# Mutating a minibinder against a bacterial restriction endonuclease

Target, a bacterial restriction endonuclease: MAANEGDRFRDQVAAFLRAVRKDVDVEVLLGHKRVDIVWRRQEFGNKARVVAIECKKYSRALSLEQVSGIWADYSALYDQHLIDEVLLITSQDISATAKGYANGMRALSY

Starting binder: DFEAIIAYFRRQAAARGLEGPLERSPSIQRILRRYRNPNASPRLRERLVKRYIVRVWRLMAGGPEPENDAAEEAADEAADQ

This is the structural model for those sequences.
């Protein structure tokens, strides 16, 4: 069974972030979803901001359908106030249409 | 602060022989200049660190330089309260 490249990419991202931040967790169950990486950040005058990090290692740029599908997977957690934001880390760019979608949202960063 | 993140990622890129490509990336260098602008708000700086993380990871994964930064920069400014 070949190692999952997506799991390896995620683990590398998590390791890098943990090297400089102690407030990063992996494989966190929030509600019914297993979230790859959760980064809890302090903000001015507010409680910690919960950032869910989604990692995708693809050979091509992510389409609008792929990016909107990723958001859909997290939207319930956002509506339930379990996360404040999704940060999408990809090995390739995302398409121009996907950028238009994401740029219109406060809670999806790329 | 986020300077530690930036320093760590630069060192990791250097360990992979990518310090040159990192220093020559127009998108990464624009992110750093905007982050280090003394007038940048804390909210804008937070967005820029996240973009930095994404872009350096993309560089290290062999991904391309982005096609166009203008729309992203406008969205960053619009999201700033």
């Amino acid at each position: 069974m070949a190692a999952n490249e997506g799991d390896r990419f995620r683990d590398q991202v998590a390791a890098f972030l943990r090297a400089v931040r102690k407030d990063v967790d992996v494989e966190v169950l929030l509600g019914h979803k297993r979230v790859d990486i959760v980064w809890r950040r302090q903000e001015f005058g507010n409680k910690a901001r919960v950032v869910a990090i989604e990692c995708k290692k693809y050979s091509r740029a992510l389409s609008l359908e792929q990016v909107s599908g990723i958001w859909a997977d997290y939207s319930a957690l956002y509506d339930q106030h379990l996360i404040d934001e999704v940060l999408l880390i990809t090995s390739q760019d995302i398409s121009a249409t996907a950028k238009g979608y994401a740029n219109g949202m406060r809670a999806l960063s790329y | 602060d986020f300077e530690a993140i930036i320093a760590y990622f630069r060192r990791q890129a250097a360990a992979r022989g990518l310090e040159g490509p990192l220093e020559r990336s127009p998108s990464i260098q624009r992110i750093l200049r905007r982050y280090r602008n003394p007038n940048a708000s804390p909210r804008l700086r937070e967005r820029l660190v996240k973009r930095y993380i994404v872009r350096v990871w993309r560089l290290m994964a062999g991904g391309p330089e982005p096609e166009n930064d203008a729309a992203e920069e406008a969205a960053d400014e619009a999201a700033d309260q």

All structures and binding effects described here were inferred by computation, not observed in experiments.

## Step 1: P to L at position 21, K to Q at position 50

In the starting binder, the first reference, P21 had no stable target contact, while K50 formed a salt bridge with target E85 and lay against L87, near the positive R49. Predicted affinity was lower with these mutations. No reliable bound structure emerged, leaving the cause unresolved.

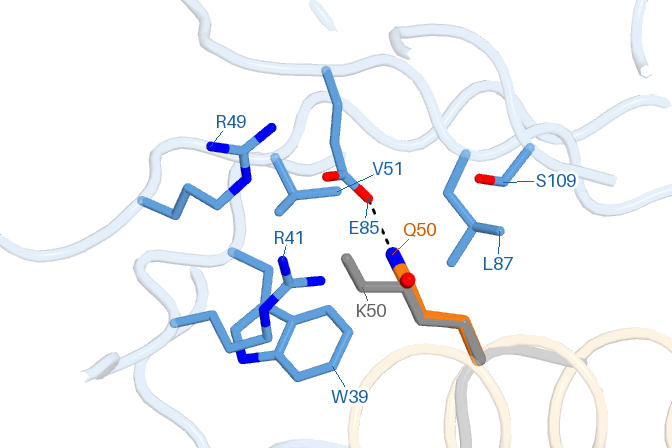
K to Q at position 50 (old side chain gray, new orange), with target residues including R49, E85 and L87 in blue. Dashes in these pictures mark polar contacts in a single prediction; the text counts only contacts that most of the models share.

## Step 2: F to L at position 2, I to A at position 53

Binder F2 rested on target R41, and I53 on target L17 and W39. The variant ranked far lower and could not be placed with confidence. Alanine may have left a hydrophobic patch underfilled, though its effect was not isolated.

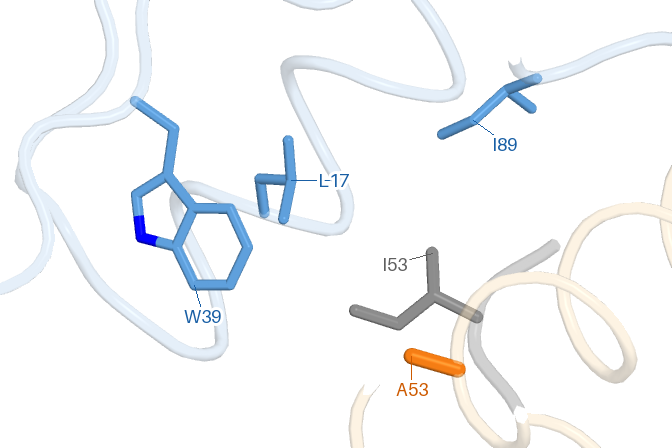
I to A at position 53, with target L17, W39 and I89.

## Step 3: E to D at position 72

Binder E72 paired with target K99 and touched Y110, near the acidic D93. The mutation was predicted to be neutral and was not kept. D72 retained the salt bridge and hydrogen-bonded to target Y110, so either acid apparently suited this site.

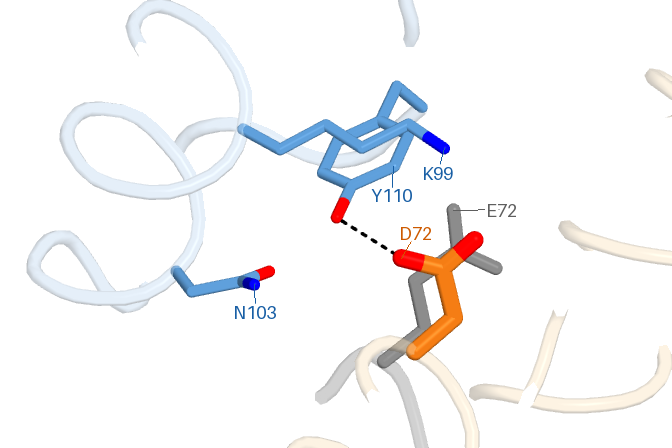
E to D at position 72, with target K99, N103 and Y110.

## Step 4: F to Y at position 2, F to W at position 9

Binder F2 and F9 contacted target R41 and F16, respectively. Predicted binding was greatly reduced, and the binder's placement became uncertain. One or both larger rings may have fitted poorly.

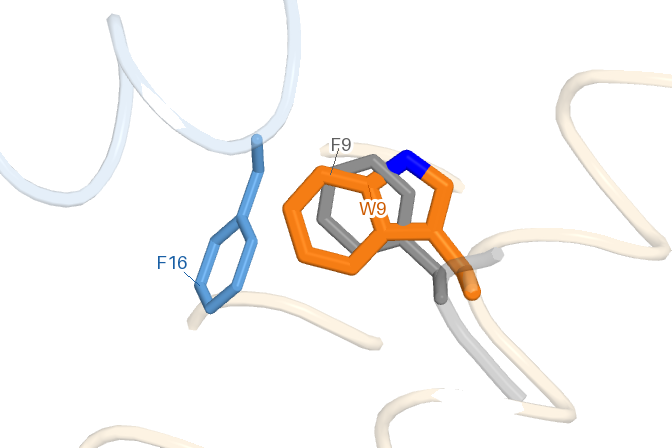
F to W at position 9, with target F16.

## Step 5: Q to V at position 12, P to L at position 66

Binder Q12 lay against target F16, and loop residue P66 grazed target D93. This pair ranked lower. There was no dependable complex from which to read a reason.

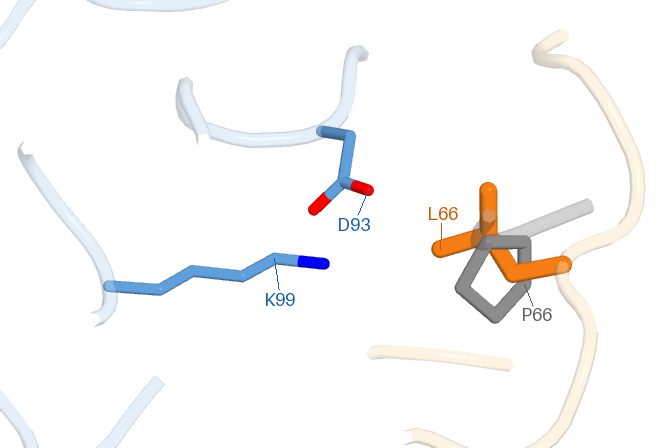
P to L at position 66, with target D93 and K99.

## Step 6: R to V at position 51, A to L at position 75

Binder R51 hydrogen-bonded to the backbone of target Y110, and A75 touched target N103. The mutations were predicted to be strongly deleterious. Crowding by leucine was plausible, but the bound structure was too uncertain to show it.

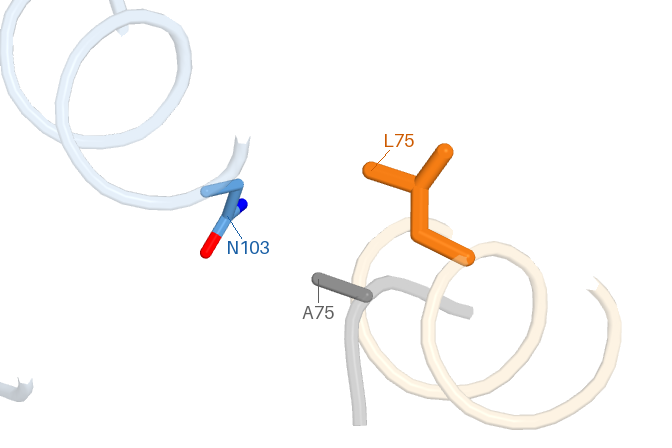
A to L at position 75, with target N103.

## Step 7: R to M at position 47, R to K at position 58

Binder R47 only brushed target S109, whereas R58 hydrogen-bonded to target T90 and Q92 and formed a salt bridge with D93. Predicted affinity was much lower, with no trustworthy binding geometry. Lysine probably could not reproduce arginine's multiple hydrogen bonds, although M47 may have contributed.

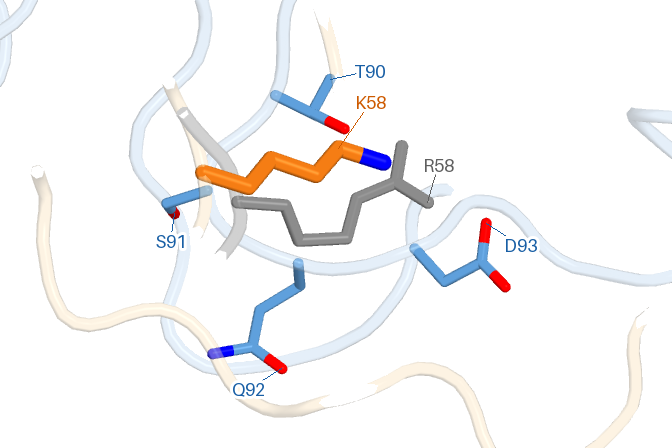
R to K at position 58, with target T90, S91, Q92 and D93.

## Step 8: R to V at position 51, I to L at position 53

The reference was still the starting binder, with R51 bonded to target Y110 and I53 against target L17 and W39. Predicted binding was essentially unchanged, and neither mutation was kept. V51 scarcely reached target Y110, while L53 added target F16 to its contacts. Unless L53 compensated, the R51 bond was dispensable, which pointed toward L75 as the problem in step 6.

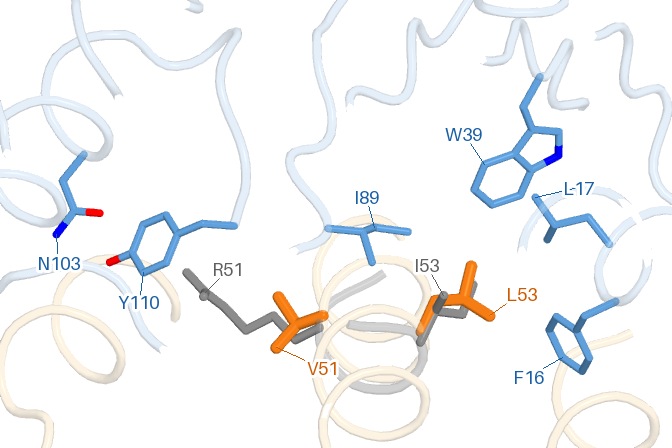
I to L at position 53 and R to V at position 51, with target F16, L17, W39 and Y110.

## Step 9: K to N at position 50

Binder K50, on helix 4, paired with target E85 but sat near the like-charged R49. The modelled interface improved, and this variant became the reference. N50 hydrogen-bonded to target R41, E85 and S109 and still touched L87. A short, neutral amide likely suited this site of mixed charges. Glutamine in step 1 may have been too long, or its partner mutation harmful.

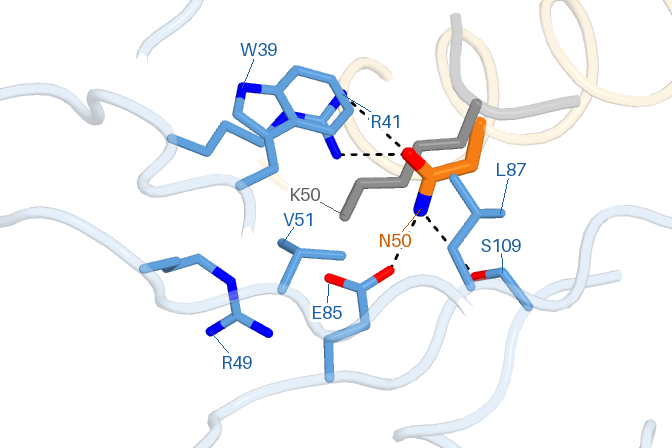
K to N at position 50, with target R41, R49, E85, L87 and S109.

## Step 10: D to E at position 76

Binder D76, on helix 5, made no persistent target contact. The longer acid ranked lower. E76 made none either, and although contacts shifted elsewhere, they did not clearly explain the result.

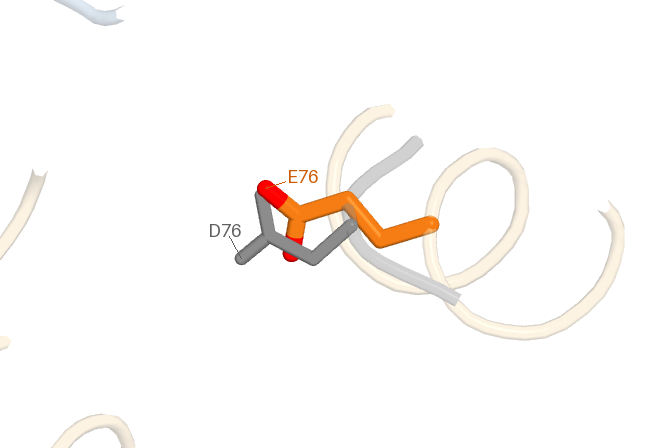
D to E at position 76, with no target residue near enough to show.

## Step 11: R to E at position 10, E to Q at position 46

Binder R10 had no regular target partner; E46 formed a salt bridge with target R49 and a backbone hydrogen bond with R41, beside the acidic E43. Predicted affinity stayed about level, so the reference stood. E10 remained unengaged, and Q46 leaned on target R41. Losing both an attraction and a repulsion may have balanced out.

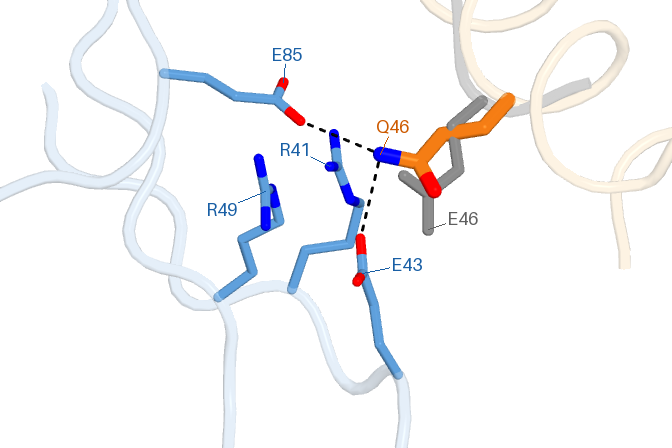
E to Q at position 46, with target R41, E43, R49 and E85.

## Step 12: F to V at position 2, W to M at position 57

Binder F2 no longer held a stable contact, while W57 sat among target F9, Q12, V13, F16 and I89. Predicted binding was greatly improved, and both mutations entered the reference. V2 met target E43 and F44, M57 kept the tryptophan's partners, and binder I5 gained target R21 and W39. Flexible methionine may have let the helices settle better, but neither mutation was tested alone.

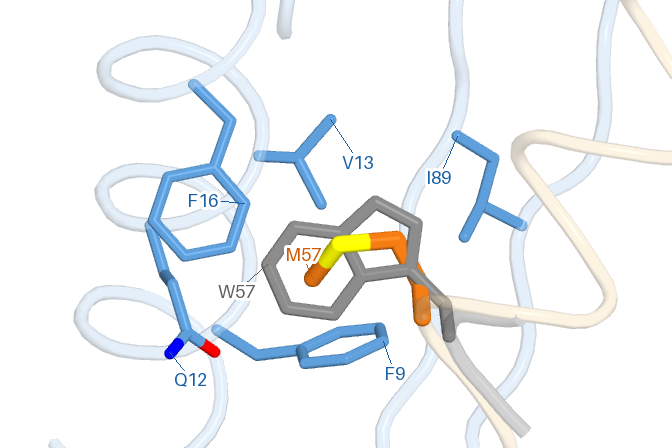
W to M at position 57, with target F9, Q12, V13, F16 and I89.

## Step 13: Q to W at position 12, E to Q at position 46

Binder Q12 touched target F16, and E46 now formed salt bridges with target R41 and R49. The modelled interface deteriorated sharply. W12 found no lasting contact, Q46 only rested on target R41, and binder V2 lost its contacts. Step 11 cast suspicion on the tryptophan, though the charge of E46 may have mattered more in this reference.

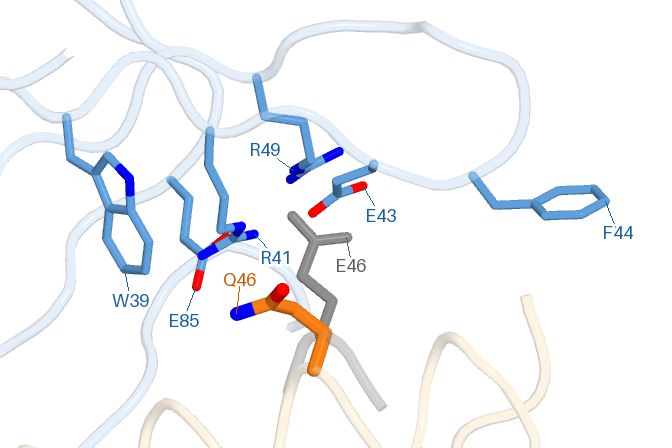
E to Q at position 46, with target R41, E43, F44 and R49.

## Step 14: R to L at position 47, V to I at position 49

Binder R47 hydrogen-bonded to the backbone of target R106, and V49 touched target F44. The pair was predicted to be beneficial and joined the reference. L47 merely skimmed target S109, and I49 had no consistent contact. The benefit may have been indirect, since binder A71 gained contacts with target K99 and N103, and binder I5 with target V20.

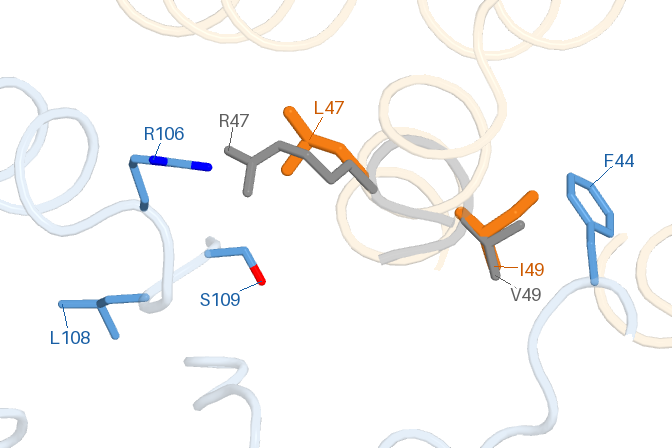
R to L at position 47 and V to I at position 49, with target F44, R106 and S109.

## Step 15: P to N at position 64

Binder P64, in a loop, lay against target Q92. The variant ranked about the same and was not adopted. N64 hardly reached that glutamine, suggesting the contact mattered little.

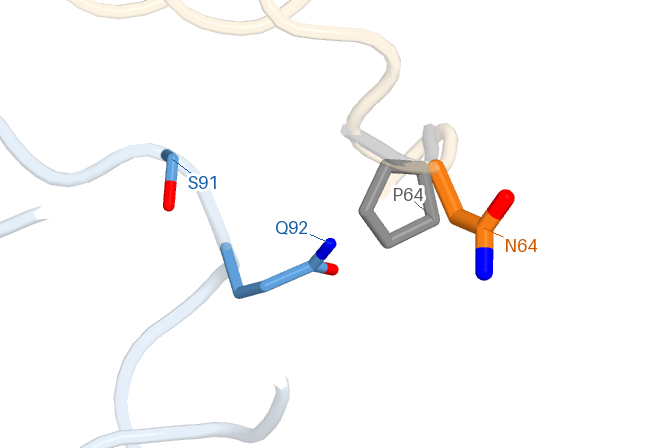
P to N at position 64, with target S91 and Q92.

## Step 16: I to M at position 53, A to L at position 71

Binder I53 contacted target W39, while A71 touched target K99 and made a backbone hydrogen bond with N103. Predicted affinity was far lower. L71 added target A96, but M53 exchanged target W39 for L17, and binder I5 lost target R21 and W39. Disturbed packing around that tryptophan was a possible cause, with either mutation responsible.

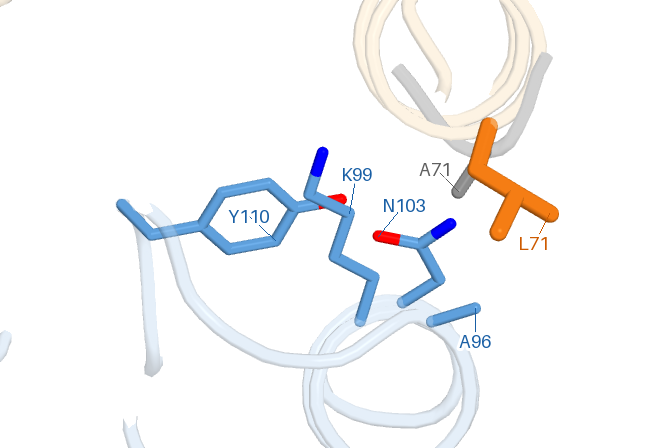
A to L at position 71, with target A96, K99, N103 and Y110.

## Step 17: I to Y at position 5, M to F at position 57

Binder I5 touched target V20, R21 and W39, and M57 sat among target F9, Q12, V13, F16 and I89. Predicted binding was severely reduced. Y5 kept only target W39, while F57 gained target L17 but lost F9 and Q12. Rigid rings probably fitted one or both sites less well.

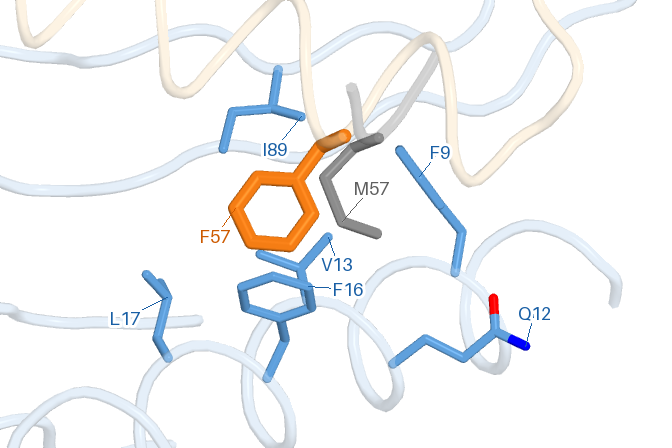
M to F at position 57, with target F9, Q12, V13, F16, L17 and I89.

## The final design and what the predictions favored

The best design came from step 14 and ranked far higher than the start, carrying V2, L47, I49, N50 and M57.

Final binder: DVEAIIAYFRRQAAARGLEGPLERSPSIQRILRRYRNPNASPRLRELLINRYIVRVMRLMAGGPEPENDAAEEAADEAADQ

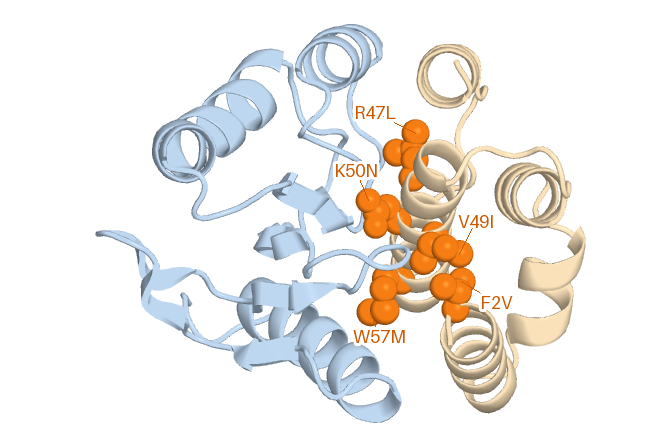
The final complex, with the target pale blue, the binder pale orange and the mutated side chains as orange spheres.

The predictions favored a hydrophobic core in which binder I5, Y8, F9, I53, V54 and M57 covered the surface around target F16, V20, W39 and I89. Aliphatic side chains seemed to suit it: isoleucine at 5, isoleucine or leucine at 53, and methionine at 57. Binder V2, L47 and I49 had no firm contacts in the final model, so their roles remained unclear.

Around that core, the predictions favored a short, neutral hydrogen-bonding residue at 50, the only improvement isolated to one mutation. They also supported arginine at 58 against target T90, Q92 and D93, and accepted either acid at 72 beside target K99.

Changes to avoid, judged mostly from paired mutations, included bulkier aromatics at 5, 9 and 12, rings at 57, alanine or methionine at 53, lysine at 58, leucine at 71 or 75, and glutamate at 76.